Reshaping a minibinder against a DUF4274 domain protein

The surface covered by the binder was built mostly from helices. It combined a hydrophobic area of tryptophan, methionine and valine side chains with a polar stretch bearing glutamate, histidine, glutamine and arginine. It belonged to a DUF4274 domain-containing protein from Alphaproteobacteria, and the sequence used may be a single domain of that protein.

Target sequence: MEEDYQKLRGGWADGDREREHALHLLFLAWMHWADPSSVTGMTDDPEAAELWNAIFDHFGGEESADTEFLYVAAIMATVTPWGFGGEEKYWVAAAERMETRAVCLDPGGFAPGTFEGRGDYGEYFAHQSRRRAEALSNEKGGA

The starting design was a 94-residue minibinder: SNVHKRGRVNVNKDGILSAEAELDGDTLTVTVTTDEDDFLYLYVRIFDEDGNVVFQGFIKASPVDGEIVLTFEVENPVRVTMRVDLLEIEIVLR

The predicted pose of the binder on its target:
């Protein structure tokens, strides 16, 4: 994670705005400020929250038409709403809005394999997608 | 003197059956019982009696015989929280 983070951060600083790189950097910036370095091997980066917000704004924030971006941003805000450099209650509400918008844009959700072969980013969100779908199915079926 | 504290919660949701924490001296052992066959990402926070976070981070772990066992060297833990996807788990040590 750390090597990929530093590479993508350097690219971003040099003007790289390729979508796949930006999605991965968003995730890695999140892991940086959400996770102290002792567990992930990532270094502490006090600018990671600012970087996350810059990438979030680059995608258009909550008003984005990018369904995948909205989906992954909503999950990150749901898991650690206290860590985005603002009020926790704002990000809890923002996560709900982005989730609602992503479902409206793509009610069927993502096809199997959407996140395959996409490094640590893909592994995390493939896992989250499976478990989130299971959780929602159980909630509707079992209450 | 030796400090021995423990806590346990039945979960029975999203593939997590139960979670428990046992403090023995300075060693905190957290055990998650799960039917997940692959791996889980757990975002763990450990709080001391003053409410300070003494550990936080993502842990990727695969169960062995239905259990994920995590060990921490932390001072005065009284509460452990874990986020597993959308599920929040809380263990209070007593």
């Amino acid at each position: 994670m750390e090597e990929d983070y530093q590479k993508l951060r350097g690219g971003w600083a040099d003007g790289d705005r390729e979508r796949e790189h930006a999605l991965h950097l968003l995730f890695l910036a999140w892991m940086h400020w959400a996770d102290p370095s002792s567990v992930t091997g990532m270094t502490d980066d006090p600018e990671a929250a600012e970087l996350w917000n810059a990438i979030f704004d680059h995608f258009g924030g909550e008003e984005s038409a990018d369904t995948e971006f909205l989906y992954v941003a909503a999950i990150m805000a749901t898991v650690t709403p206290w860590g985005f450099g603002g009020e926790e209650k704002y990000w809890v509400a923002a996560a709900e809005r982005m989730e609602t918008r992503a479902v409206c844009l793509d009610p069927g959700g993502f096809a199997p394999g959407t996140f395959e072969g996409r490094g640590d980013y893909g592994e995390y969100f493939a896992h989250q997608s499976r478990r989130r779908a299971e959780a929602l199915s159980n909630e509707k079926g079992g209450a | 003197s030796n400090v021995h504290k423990r806590g346990r919660v039945n979960v029975n949701k999203d593939g997590i059956l139960s979670a428990e924490a046992e403090l023995d001296g300075d060693t905190l052992t957290v055990t998650v019982t799960t039917d997940e066959d692959d791996f889980l990402y757990l975002y763990v926070r450990i709080f001391d009696e003053d409410g300070n976070v003494v550990f936080q981070g993502f842990i990727k772990a695969s169960p062995v015989d239905g259990e994920i066992v995590l060990t921490f060297e932390v001072e005065n833990p009284v509460r452990v929280t874990m986020r597993v996807d959308l599920l929040e788990i809380e263990i209070v040590l007593r």

All structures and binding changes described here were predicted by computation rather than observed in experiments. The binder met the target with strands 4, 5 and 7 and several loops. Each trial altered the best design so far, called the parent sequence, and was judged against it.

Trial 1 made the loop changes F39D and D85S. The binder's F39 had rested on target E123 and H127, while its D85 had formed a hydrogen bond with target Q128 and a salt bridge with target R131. The pair was evaluated for its effect on binding, and the prediction was neutral, so the parent sequence stayed. The new D39 made a backbone hydrogen bond with target H127, and S85 kept the bond to target Q128 without the salt bridge. A new salt bridge from binder D38 to target R130 may have offset that loss.

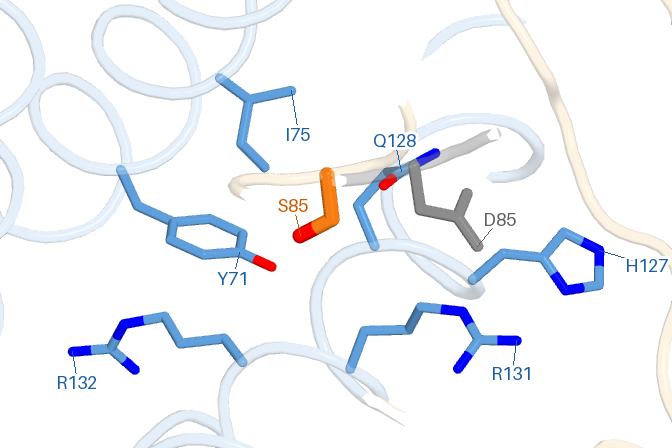
The binder's D85S change, with the old side chain in gray, the new one in orange, and target residues including H127, Q128 and R131 in blue. These views use one predicted model apiece and draw its polar contacts as dashes; a bond that most other predictions lack is treated as absent in the text.

Trial 2 made L86G, removing a loop side chain that had lain against target T78 and R132. With this change, the target was expected to be held about as tightly, and it was not kept. Glycine only grazed target T78, but binder R83 gained contacts with target V79 and W82. The leucine's packing therefore seemed dispensable or easily replaced.

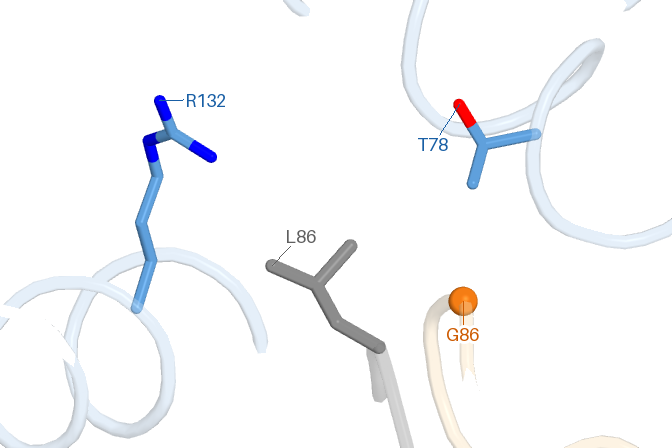
The binder's L86G change beside target T78 and R132.

Trial 3 combined D14L and L86M. The binder's loop residue D14 had touched target A135 and made a backbone hydrogen bond with target R131, and its L86 had touched target T78 and R132. The predicted outcome for engagement of the target was essentially no change, and the parent sequence stood. L14 reproduced the aspartate's contacts, and M86 retained target R132. A backbone bond needs no particular side chain, which may explain the tolerance at position 14.

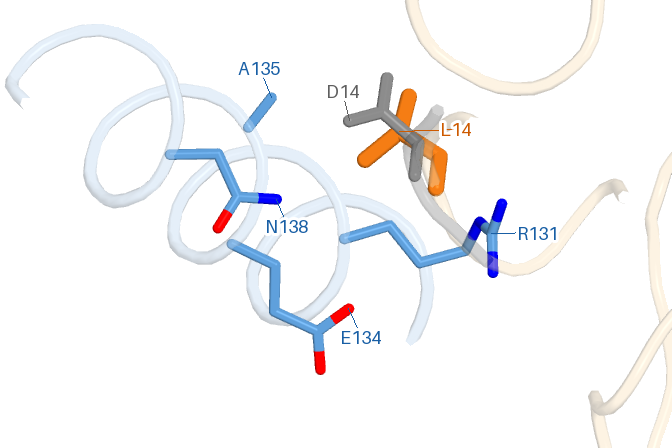
The binder's D14L change near target R131, E134, A135 and N138.

Trial 4 placed Y41K and Y43M in strand 4. Binder Y41 had hydrogen-bonded to target E123 and leaned on target Y124 and H127. Binder Y43 had bonded to the backbone of target A34 and touched target T80 and W82. The variant was predicted to be a worse binder and was dropped. It could not be placed reliably on the target, so its contacts were unknown. Exchanging rigid rings for flexible chains plausibly removed support, but neither change could be blamed alone.

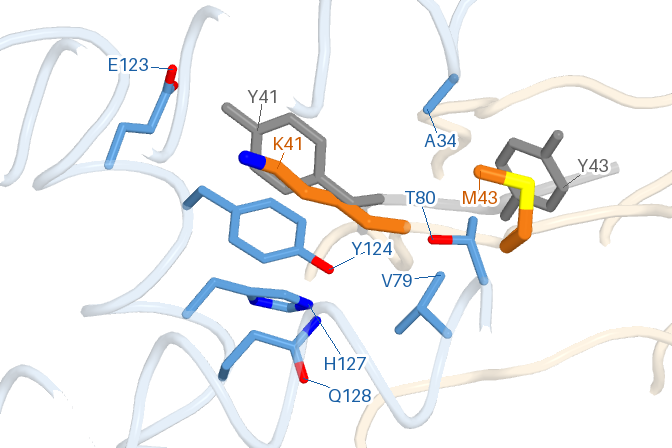
The binder's Y41K and Y43M changes, with target A34, T80, E123, Y124 and H127.

Trial 5 made D38E, lengthening a loop residue that had no consistent contact with the target. For this variant the predicted affinity held steady, and the parent sequence was retained. The glutamate merely brushed target R130, probably too lightly to matter, and a new contact between binder F55 and target P36 brought no evident benefit.

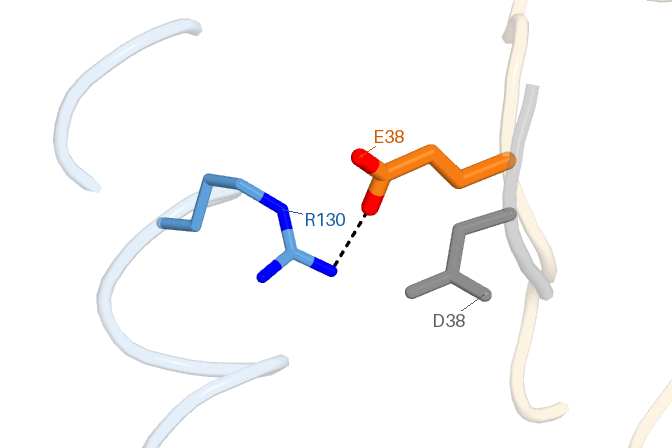
The binder's D38E change beside target R130.

Trial 6 paired E36W with Y41L. The binder's loop residue E36 had formed salt bridges with target R130 and R131, and its Y41 had engaged target E123, Y124 and H127. The changes were predicted to leave the design binding less tightly and were discarded. No dependable arrangement of the complex emerged. Losing an acid opposite the arginines could have been responsible, as could losing the tyrosine, which trial 4 had also removed.

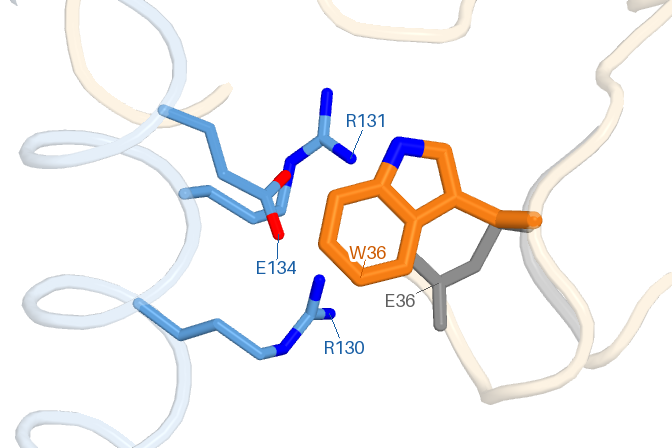
The binder's E36W change, laid onto the earlier design's pose near target R130, R131 and E134.

Trial 7 made L40F in strand 4, where the leucine had lain against target R131. When its effect on binding was computed, the call was strongly favorable, and the variant became the parent sequence. F40 met the same arginine, and the neighboring contacts shifted. A backbone hydrogen bond with target R131 now came from binder F39 instead of D14, binder D85 gained a bond to target H127, and binder R83 settled against target T78. Binder E36 lost its salt bridge to target R130. An aromatic ring offers a broad face to arginine's flat charged group, and this may have seated the surrounding loops better.

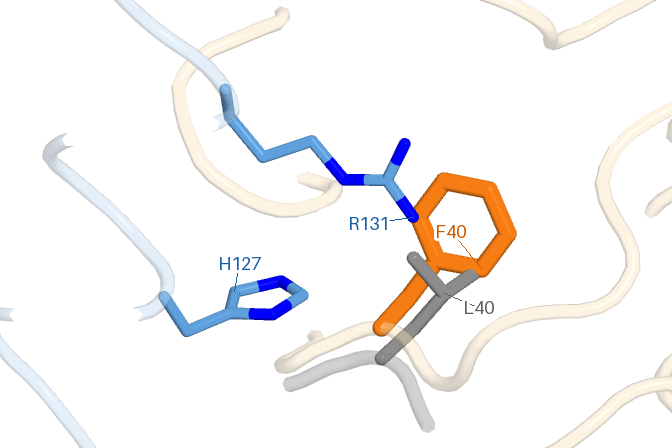
The binder's L40F change beside target H127 and R131.

Trial 8 made D85L. In the new parent sequence, this aspartate had hydrogen-bonded to target H127 and Q128 and paired with the charge of target R131. Were D85L adopted, the target was expected to be held far more weakly, so D85 stayed. The leucine touched target I75, T78, Q128 and R132 but could make none of the polar bonds. Nonpolar packing was apparently a poor substitute at this site.

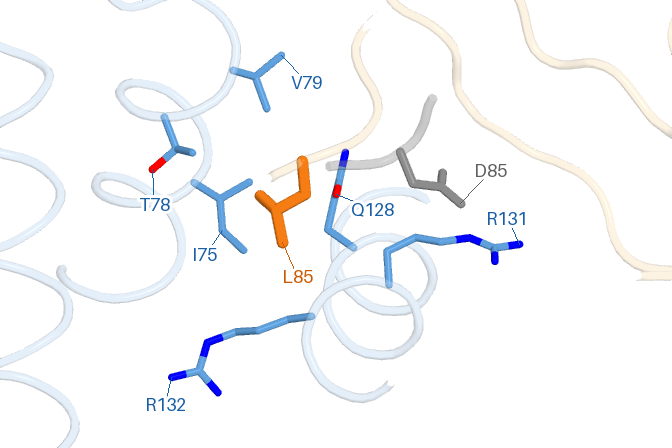
The binder's D85L change, with the old binder laid onto the new pose, among target I75, T78, Q128, R131 and R132.

Trial 9 combined Y43H in strand 4 with R83Y in strand 7. Binder Y43 had bonded to the backbone of target A34 and touched target V79, T80 and W82. Binder R83 had bonded to the backbone of target T78 and lain along that residue and V79. The predicted outcome for engagement was an improvement, and both changes entered the parent sequence. H43 hydrogen-bonded to target Y124 and nestled against target W30, V79 and T80, while Y83 covered target T78 and V79. Binder R45 also gained a salt bridge to target E88, and binder Q56 a hydrogen bond to target W82. The smaller ring at 43 and the new ring at 83 may have let the strands fit more closely, though their contributions were not separated.

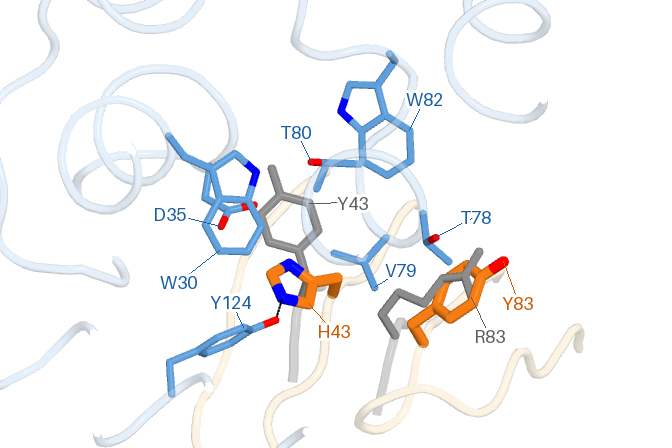
The binder's Y43H and R83Y changes, with target W30, T78, V79, T80, W82 and Y124.

Trial 10 made F39H, at a loop residue that had rested on target H127 and made backbone hydrogen bonds with target H127 and R131. It was judged probably neutral for modelled binding and was not carried forward. The histidine preserved those contacts and added a hydrogen bond to target H127. Such a bond may gain little when it replaces bonds to water.

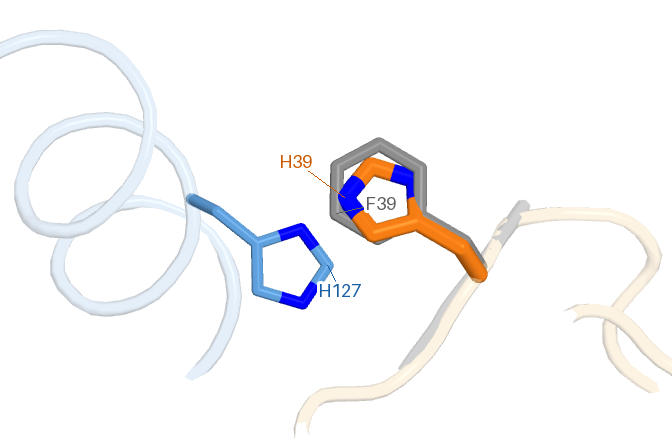
The binder's F39H change beside target H127.

Trial 11 joined F39Y to F58I. Binder F39 had engaged target H127 and R131, and binder F58, in strand 5, had touched target M31, D35, T40 and Y124. For this variant the predicted affinity improved, and it became the parent sequence. Y39 kept the packing against target H127 and the backbone bond with target R131. I58 sat against target W30, M31 and A34, and binder D14 gained a hydrogen bond to target N138. A compact, branched side chain plausibly suited that hydrophobic patch, but the gain could be assigned only to the pair.

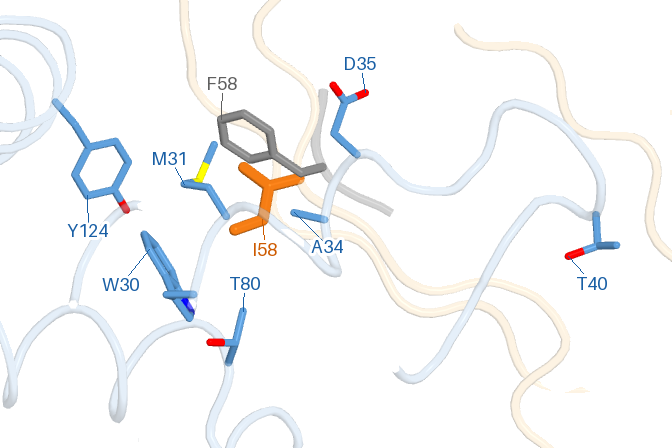
The binder's F58I change among target W30, M31, A34, D35, T40 and Y124.

Trial 12 made D85H, replacing the aspartate that had bonded to target H127, Q128 and R131. By prediction, this left the design binding far less tightly, and it was rejected. The histidine only leaned on target R131. Binder D14 also lost its bond to target N138, and binder I58 its contact with target M31. Polarity alone seemed insufficient, perhaps because the ring was too bulky to take up the aspartate's bonding position.

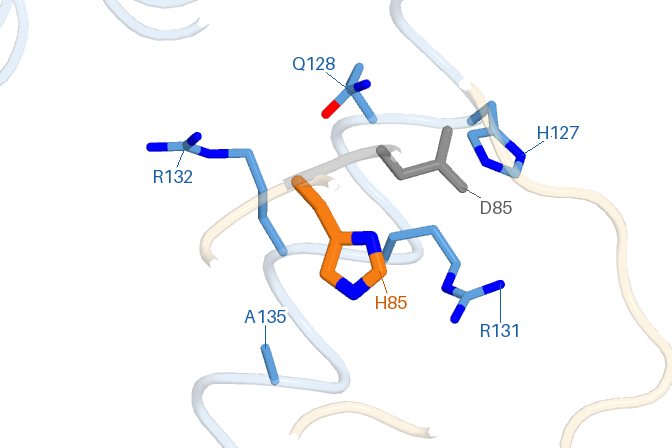
The binder's D85H change near target H127, Q128, R131 and R132.

Trial 13 combined D14L and D85Q. Binder D14 had hydrogen-bonded to target N138, and binder D85 had linked target H127, Q128 and R131. The computed effect on binding was strongly unfavorable, and the parent sequence stood. L14 touched target A135, Q85 bonded only to target R131, and binder F40 lost its contact with that arginine. Suspicion fell mainly on the glutamine, although D14L had been tolerated only in an earlier parent sequence. Among the replacements at 85, only serine, also tried earlier, had kept the bond to target Q128 and avoided a loss, suggesting a need for a short polar side chain.

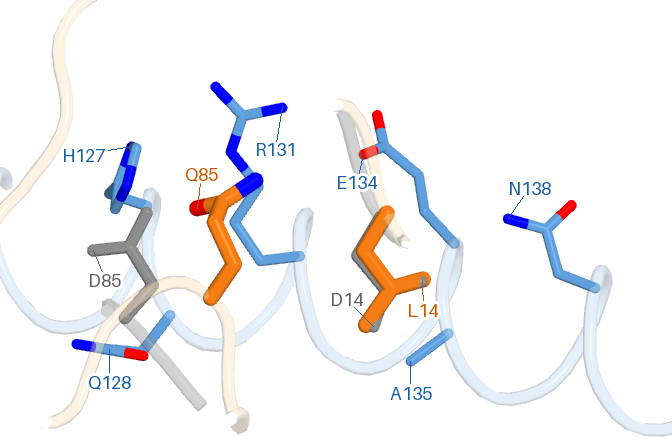
The binder's D85Q and D14L changes, with target H127, Q128, R131, A135 and N138.

Trial 14 made Y41I and Y83L. Binder Y41 had lain against target Y124 and H127, and binder Y83 against target T78 and V79. With these changes, the target was expected to be held much more weakly, and neither was kept. I41 retained the tyrosine's partners, but L83 reached only target V79. Among other shifts, binder D85 lost its bond to target Q128 and binder I58 its contact with target W30. The smaller side chains may have altered how the whole binder sat.

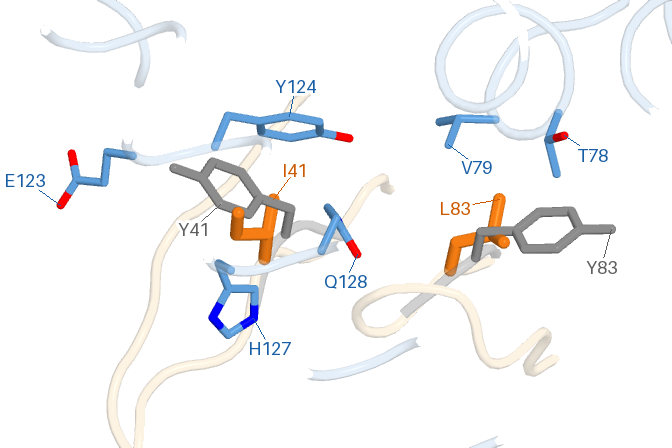
The binder's Y41I and Y83L changes, with target T78, V79, Y124, H127 and Q128.

Trial 15 paired I58Y with Y83V. Binder I58 had touched target W30, M31 and A34, and binder Y83 had covered target T78 and V79. The predicted outcome for engagement was a large loss, so the parent sequence remained. Y58 met target M1 and M31, V83 touched only target V79, and the salt bridge from binder R45 to target E88 disappeared. Tyrosine may have fitted the hydrophobic patch poorly. As in trial 14, shrinking residue 83 also gave up target T78, though neither trial isolated that effect.

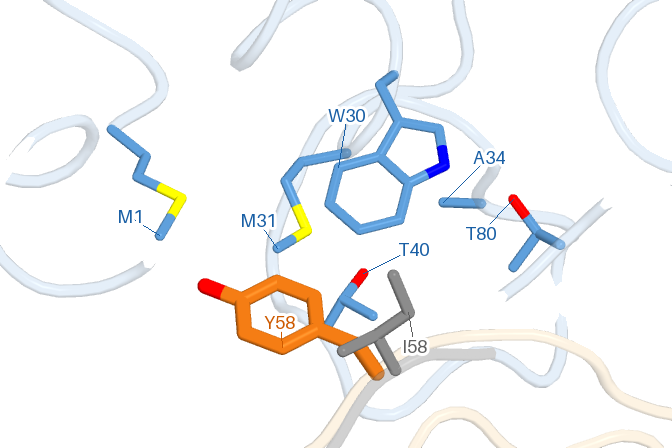
The binder's I58Y change among target M1, W30, M31 and A34.

Trial 16 made the loop changes D14N and E36D. Binder D14 had bonded to target N138, while binder E36 had formed a salt bridge with target R131 close to the like charge of target E134. The pair was predicted to be about neutral for binding and was not adopted. N14 rested on target A135 instead, and D36 kept both the attraction and the repulsion, which probably left the balance of charges unchanged.

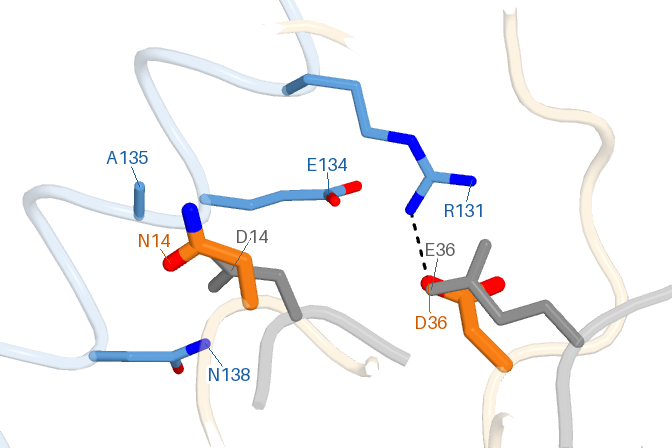
The binder's E36D and D14N changes near target R131, E134, A135 and N138.

The best design overall carried F39Y, L40F, Y43H, F58I and R83Y. It was predicted to bind far better than the starting design, and its interface was modelled with confidence.

Final sequence: SNVHKRGRVNVNKDGILSAEAELDGDTLTVTVTTDEDDYFYLHVRIFDEDGNVVFQGIIKASPVDGEIVLTFEVENPVRVTMYVDLLEIEIVLR

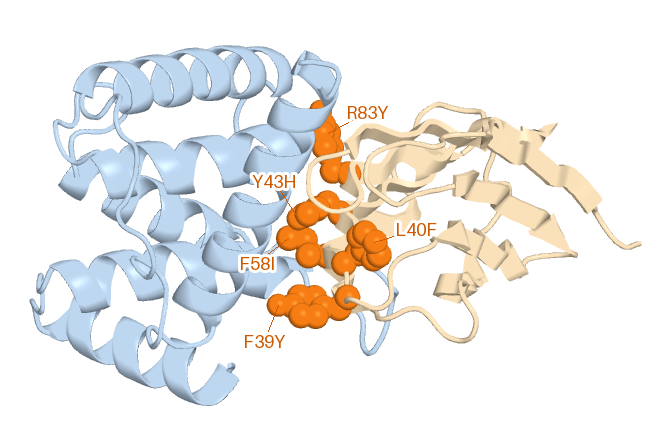
The whole final complex, with the target in pale blue, the binder in pale orange and the side chains that differ from the start as orange spheres.

Against the target's polar stretch, the predictions favored phenylalanine at binder position 40, lying on target R131, and a short polar residue at 85, with aspartate able to engage target H127, Q128 and R131 together. Binder Y39 and Y41 supplied rings against target H127, while binder E36, D38 and K60 met opposite charges on the target. Across the more hydrophobic area, the favored pairs were histidine at 43 with tyrosine at 83, reaching target Y124, T78 and V79, and isoleucine at 58, against target W30, M31 and A34, together with Y39.

Binder loop positions 14, 38, 39 and 86 tolerated some variation, and position 36 accepted a shorter acid. The predictions argued most clearly against a nonpolar or larger side chain at 85. On the evidence of paired changes, they also argued against replacing the tyrosines at 41 and 83 with nonaromatic residues, and possibly against tyrosine at 58.